The starting design, a 72-residue minibinder, sat against its target, a PIN domain-containing protein from Streptosporangium, with one strand and one helix. The binding effects described here were predicted by computer; none was measured in a laboratory.

Target sequence: MEGDVKQALVLDVSVLTECARGDVGIINLIQQFDADRKPLIIPAMAVTGATVELGGDQDQLAVVSGLCRLDSANLTAVSDFKDGVEVGQVLIEVESCTTPWDAHAVTEALLHRCPILTTDYARWKGIVQDLSGGLTIVEIADLGE

Starting design: MKKKRYLIIAFKDGRFLAFEVESEDGNFDEMTEEAKEELGDDFSLSVIKVKPKNTMKKLAELLDEALDLYLR

Modelled complex:
């Protein structure tokens, strides 16, 4: 623990929804990250976006809740004026960033200087271009059967 | 004959693409074509052979190494 610093990852909406839908590969990878004590940053607005995409399904949202309770997980809020302005500024300045949940993920990734983990690079393609290389994306494709 | 299982991380310009592929005896031609289509030319590639029970551990380790190397 002491002196052992792991690179953090921001989980985007797609990671939350794939876990919620039962993608065993992504679930197992996240559990491995947690076992390794890798910091996992879950933007609160990504939970909002996942809720929308899952249609509020209670069983699927229970999985998202479980991810937020992992020992290495940190559910990060938009809790004060400054937080709200920062999310809004991303939506203004990054033309391809059209949802607040992606904007919140961007603010967290830039704040913590860490990558965004995704299963859907199309979500980030324009955003990365608009930010001129300041954002790193780790895309996990199909992890087998 | 059973196919072998491999983890691949391809990297270019701040984009990491991680995926698993099955191939007979280390034939990577199809894997290279896919990474080329997604990332174009001039990408870095890391490949490691895995077994089903240690795939996620090896992927997490390989990702940490790649991020440490390319993001420092």

The binder's second strand paired with the target's strand around Ile137 and Glu139 through backbone hydrogen bonds. Its second helix lay against the target's Leu29, Phe33 and Val138, and its Asp64 formed salt bridges with the target's Lys6 and Lys38. Each round replaced binder residues in the working design, the best one so far, and was judged against it.

Round 1 tried Leu67→Gln in the second helix, where the leucine packed against the target's Pro115 and Val138. The replacement was predicted to weaken binding and was dropped. The variant had no reliable placement on the target, perhaps because a polar amide suited this nonpolar patch poorly.

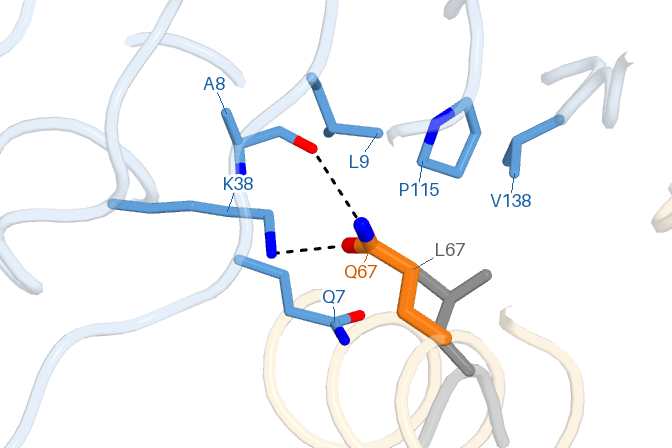
Leu67→Gln near the target's Pro115 and Val138, with the old side chain gray, the new one orange and target residues blue. Dashes in these pictures mark polar contacts in a single prediction; some don't hold up in repeat predictions, and the text doesn't count them.

Round 2 combined Arg15→Lys and Phe16→Arg in the pairing strand. Arg15 touched the target's Tyr121 and formed a salt bridge with Glu139, while Phe16 rested on Thr136 and Val138. By the model, the variant was much less likely to bind, and its position was uncertain. Lysine kept the positive charge, so putting arginine in the ring's place seemed the harsher change, though neither was tested alone.

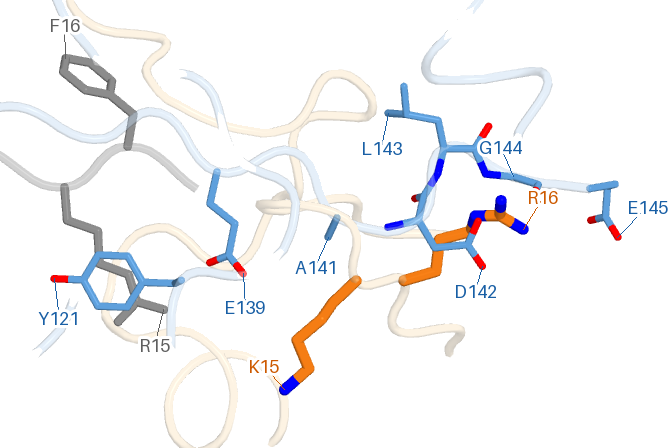
Arg15→Lys and Phe16→Arg, overlaid on the earlier pose near the target's Tyr121 and Glu139.

Round 3 paired Arg5→Glu, at a first-strand position with no steady target contact, with Leu59→Ala, at a helix position touching the target's Leu29 and Leu143. The pair was predicted to be very damaging, and no dependable binding arrangement emerged. Either the reversed charge or the reduced packing could have been responsible.

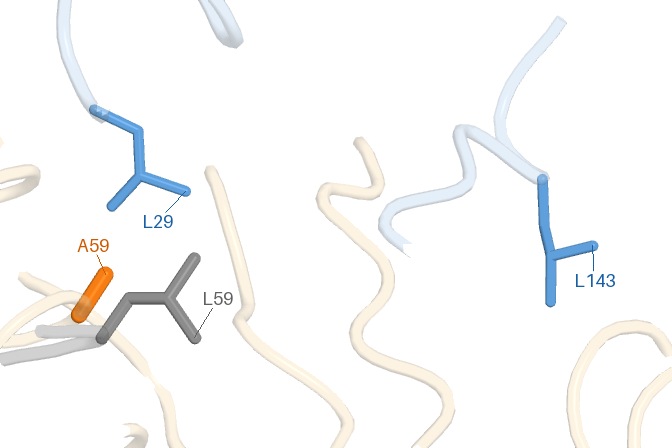
Leu59→Ala beside the target's Leu29 and Leu143.

In round 4, Arg15→Asn came with Leu71→Met. The arginine contacted the target's Tyr121 and Glu139, and the leucine touched Pro115. This variant was predicted to bind worse. Met71 reached the target's Gln7, Cys114 and Thr136 as well as Pro115, while Asn15 stayed against Tyr121 but lost the salt bridge. That loss may have outweighed the extra packing.

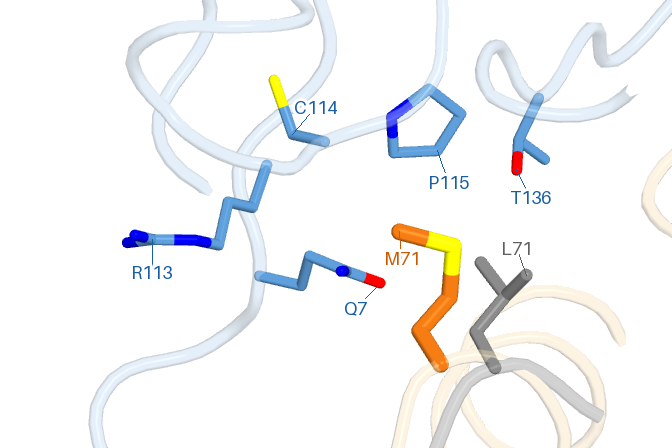
Leu71→Met among the target's Gln7, Cys114, Pro115 and Thr136.

Round 5 made Leu71→Glu alone, again altering the residue on the target's Pro115. It was predicted to be tolerated, with no clear gain, so leucine stayed. Glu71 traded the packing for a hydrogen bond to the target's Gln7, suggesting that this end of the helix could use either kind of contact.

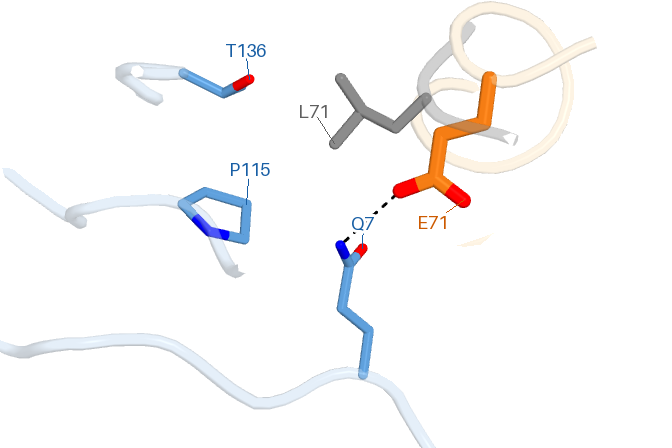
Leu71→Glu near the target's Gln7 and Pro115.

Round 6 joined Ala18→Gln with Met56→Leu. The backbone of Ala18 bonded to the target's Glu139 and Ala141, and Met56 lay against Asn28, Leu29, Gln32 and Leu143. Together the replacements were predicted to destabilize the complex severely and were rejected. The model could not place the variant with confidence, leaving open whether the polar glutamine or the branched leucine fitted badly.

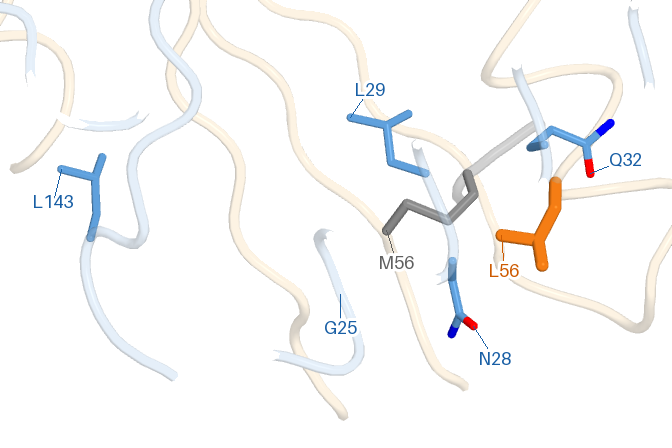
Met56→Leu beside the target's Asn28, Leu29, Gln32 and Leu143.

Round 7 tested Phe16→Trp. The phenylalanine covered the target's Thr136 and Val138, and its backbone bonded to Ile137 and Glu139. Tryptophan was predicted to weaken binding sharply, and no credible placement was found. Being aromatic was evidently not enough, and the larger ring may have crowded the paired strands.

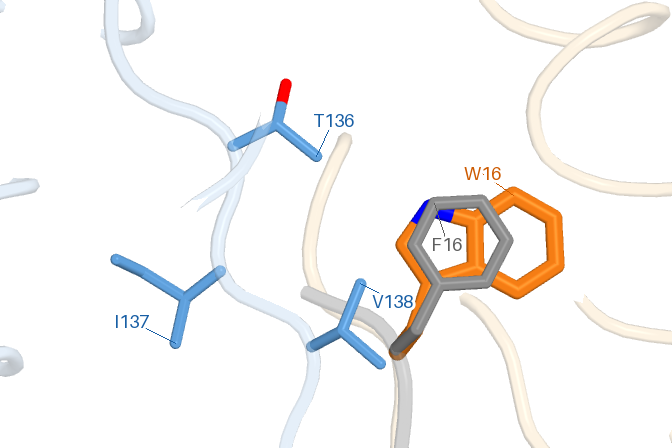
Phe16→Trp by the target's Thr136, Ile137 and Val138.

Round 8 brought Glu20→Ala and Glu22→Ile to the far end of the pairing strand. Glu20 touched the target's Leu143, whereas Glu22 had no lasting contact. The variant was predicted to bind far worse, so the starting design remained the working design. With the pose uncertain, the contacts offered no explanation.

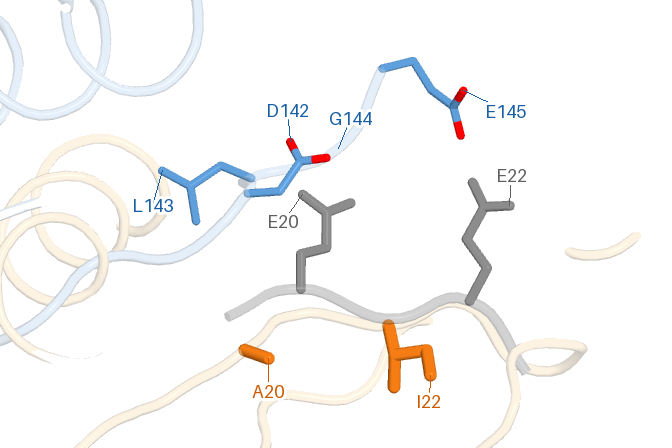
Glu20→Ala and Glu22→Ile, overlaid on the earlier pose near the target's Asp142, Leu143 and Glu145.

Round 9 tried Met56→Ala, shortening the side chain that met the target's Asn28, Leu29, Gln32 and Leu143. This was predicted to strengthen binding greatly, and the variant became the working design. Ala56 touched only Asn28. The binder's Lys57 now packed against the target's Gln32, although its Asp64 came near the similarly charged Asp36. Removing bulk probably let the helix settle more comfortably, which would also fit the poor result of the variant carrying leucine here.

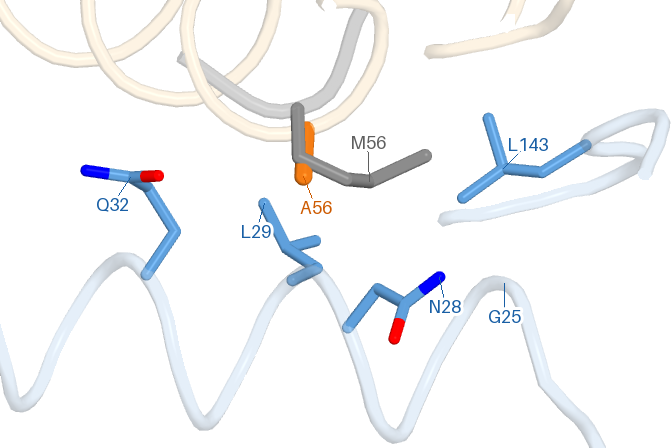
Met56→Ala near the target's Asn28, Leu29, Gln32 and Leu143.

Round 10 introduced Ala60→Asp one helical turn along, where alanine sat against the target's Gln32 and Phe33. The model made binding far less likely, and the replacement was discarded. No convincing pose resulted. A carboxylate would plausibly be costly to bury against Phe33, especially with the target's acidic Asp36 nearby.

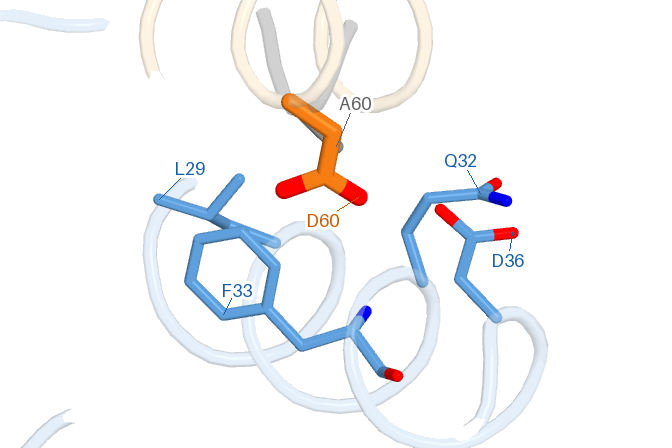
Ala60→Asp, overlaid on the earlier pose beside the target's Gln32, Phe33 and Asp36.

Round 11 combined Glu20→Ala with Tyr70→Ile. In the working design, Glu20 packed on the target's Leu143 and hydrogen-bonded to the backbone at Asp142 and Gly144, while Tyr70 only grazed Thr136. The pair was predicted to be advantageous, and both were carried forward. Ala20 kept the Asp142 and Leu143 contacts, Ile70 made no steady contact, and the binder's Arg5 gained a hydrogen bond to the Leu143 backbone. Shedding a negative charge near the target's acidic tail may have helped, but neither replacement could be credited alone. Round 8 had tested Ala20 with a different partner and with Met56 still present.

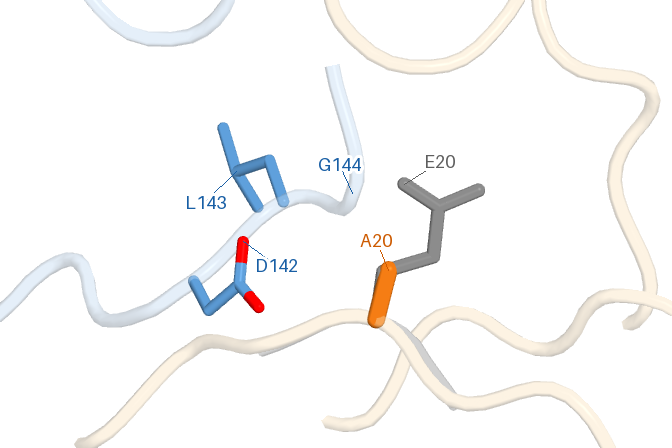
Glu20→Ala beside the target's Asp142, Leu143 and Gly144.

Round 12 made Phe16→Pro and Phe19→Tyr. Phe16 supplied packing and backbone bonds along the target's Thr136 to Glu139, and Phe19 touched Ala141. A large loss of binding was predicted, with no trustworthy pose. Proline lacks the backbone NH used in strand pairing, making it a likely cause, though the tyrosine may have contributed.

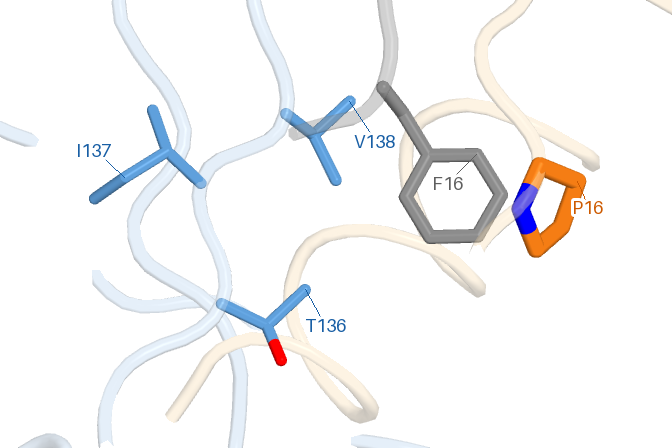
Phe16→Pro, overlaid on the earlier pose by the target's Thr136, Ile137 and Val138.

Round 13 tested Arg5→Met with Gly14→Tyr. Arg5 bonded to the target's Leu143 backbone and formed a salt bridge with Glu145, while Gly14, in a loop, made a backbone bond to Ile137. The variant was predicted to bind much worse. Tyr14 kept that bond and added packing on the target's Gly133, but Met5 held no steady contact. Losing the arginine's interactions, or the glycine's flexibility, could explain the decline.

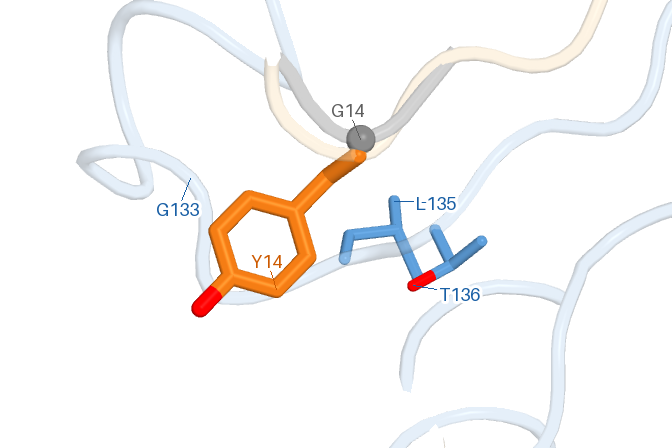
Gly14→Tyr near the target's Gly133, Leu135 and Thr136.

Round 14 paired Arg5→Ile with Glu34→Asp. Arg5 held the target's Leu143 and Glu145, and Glu34, in the first helix, only brushed Ala141. These replacements were predicted to destabilize the complex strongly and were not kept. Neither new residue engaged the target consistently. Every variant lacking Arg5 had fared much worse, pointing to its importance, although each carried another replacement.

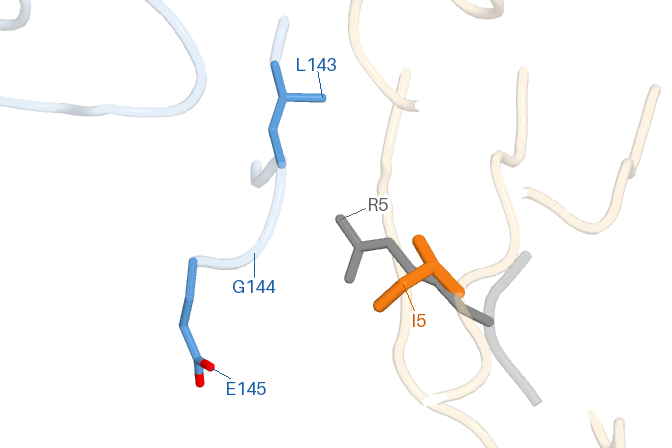
Arg5→Ile near the target's Leu143, Gly144 and Glu145.

Round 15 combined Ala18→Leu and Leu59→Ala. Ala18 paired through its backbone with the target's Glu139 and Ala141, and Leu59 packed against Leu29 and Leu143. The variant was more likely to bind, by the model, and became the working design. Leu18 kept the backbone bonds and added packing on the target's Ile140, while Ala59 only skimmed Leu29. The binder's Arg5 shifted its hydrogen bond to Gly144, and its Leu67 touched Gln7. The larger strand residue may have complemented the smaller helix residue, though their effects were not separated. Unlike in round 3, Ala59 was accompanied by Arg5.

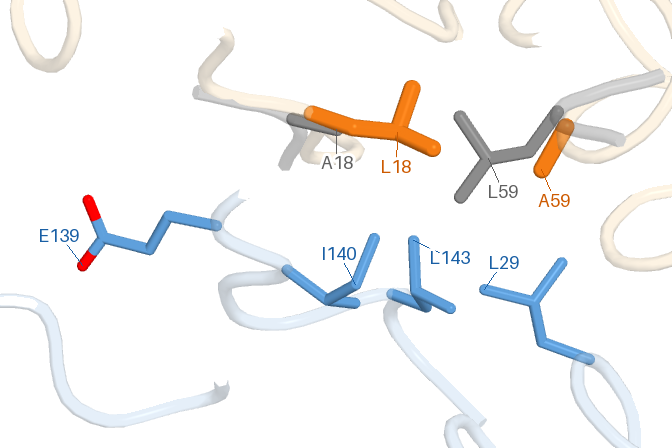
Ala18→Leu and Leu59→Ala among the target's Leu29, Glu139, Ile140 and Leu143.

Round 16 tried Phe19→Tyr with Ala59→Arg. Phe19 rested on the target's Ala141, and Ala59 lightly touched Leu29. The combination was predicted to be highly damaging and gave no reliable pose. A long, charged side chain probably suited the nonpolar site by Leu29 poorly, but Tyr19 had now appeared in two poor variants and also remained suspect.

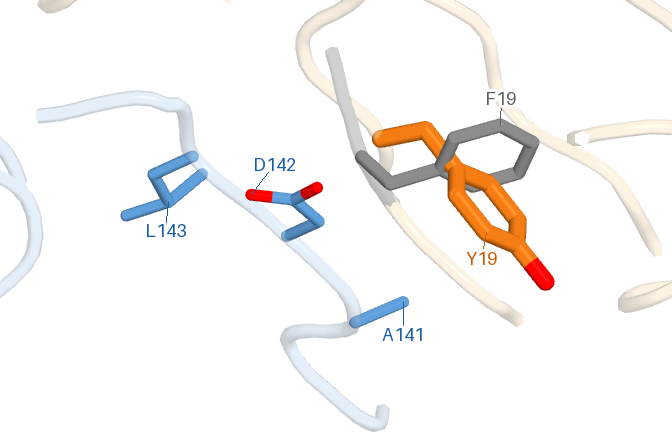
Phe19→Tyr near the target's Ala141, Asp142 and Leu143.

Round 17 made Leu17→Val, where leucine packed against the target's Glu139. Predicted binding was essentially unchanged, and leucine was retained. Val17 made only faint contact with the target's Glu139 and Ala141, suggesting that close packing here mattered little.

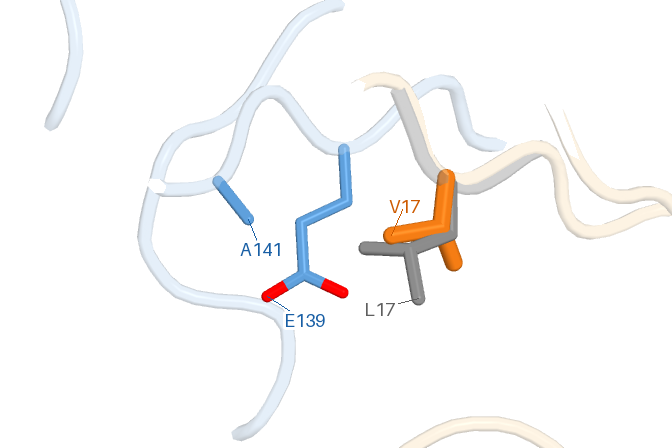
Leu17→Val beside the target's Glu139 and Ala141.

The best design overall came from round 15 and carried Ala18→Leu, Glu20→Ala, Met56→Ala, Leu59→Ala and Tyr70→Ile. It was predicted to bind far better than the starting design, with a confidently modelled interface.

Final design: MKKKRYLIIAFKDGRFLLFAVESEDGNFDEMTEEAKEELGDDFSLSVIKVKPKNTAKKAAELLDEALDLILR

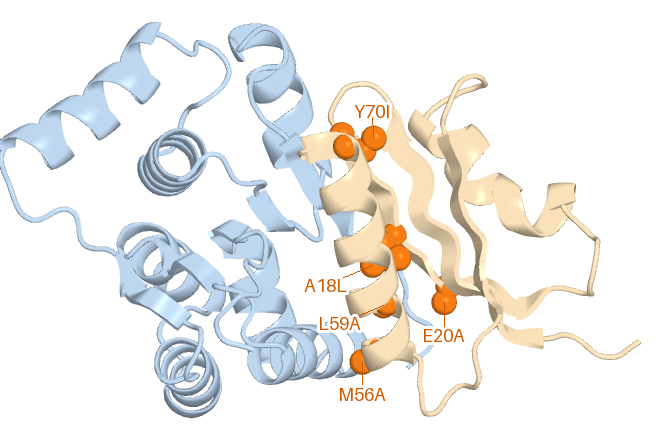
The final complex, with the target pale blue, the binder pale orange and side chains that differ from the start as orange spheres.

For this target, the predictions favored a binder strand, positions 14 to 20, paired with the target's backbone from Ile137 to Asp142. Phe16 suited the target's Thr136 and Val138, and even tryptophan was a poor substitute. Less certainly, since these were changed only in pairs, the predictions favored arginine at binder positions 5 and 15, facing the target's acidic tail and Glu139, along with leucine at 18, phenylalanine at 19 and alanine at 20.

On the binder's helix, they favored small side chains against the target's helix from Asn28 to Phe33: alanine most clearly at 56, and also at 60 and, alongside Leu18, at 59. Leu63 on the target's Phe33 and Val138, and Asp64 by its Lys6 and Lys38, were part of the interface but were never varied. Position 67 preferred leucine to glutamine, while 17 and 71 allowed some latitude. The predictions argued against bulk at 56, a negative charge at 60, and probably charge at 59 or proline in the pairing strand.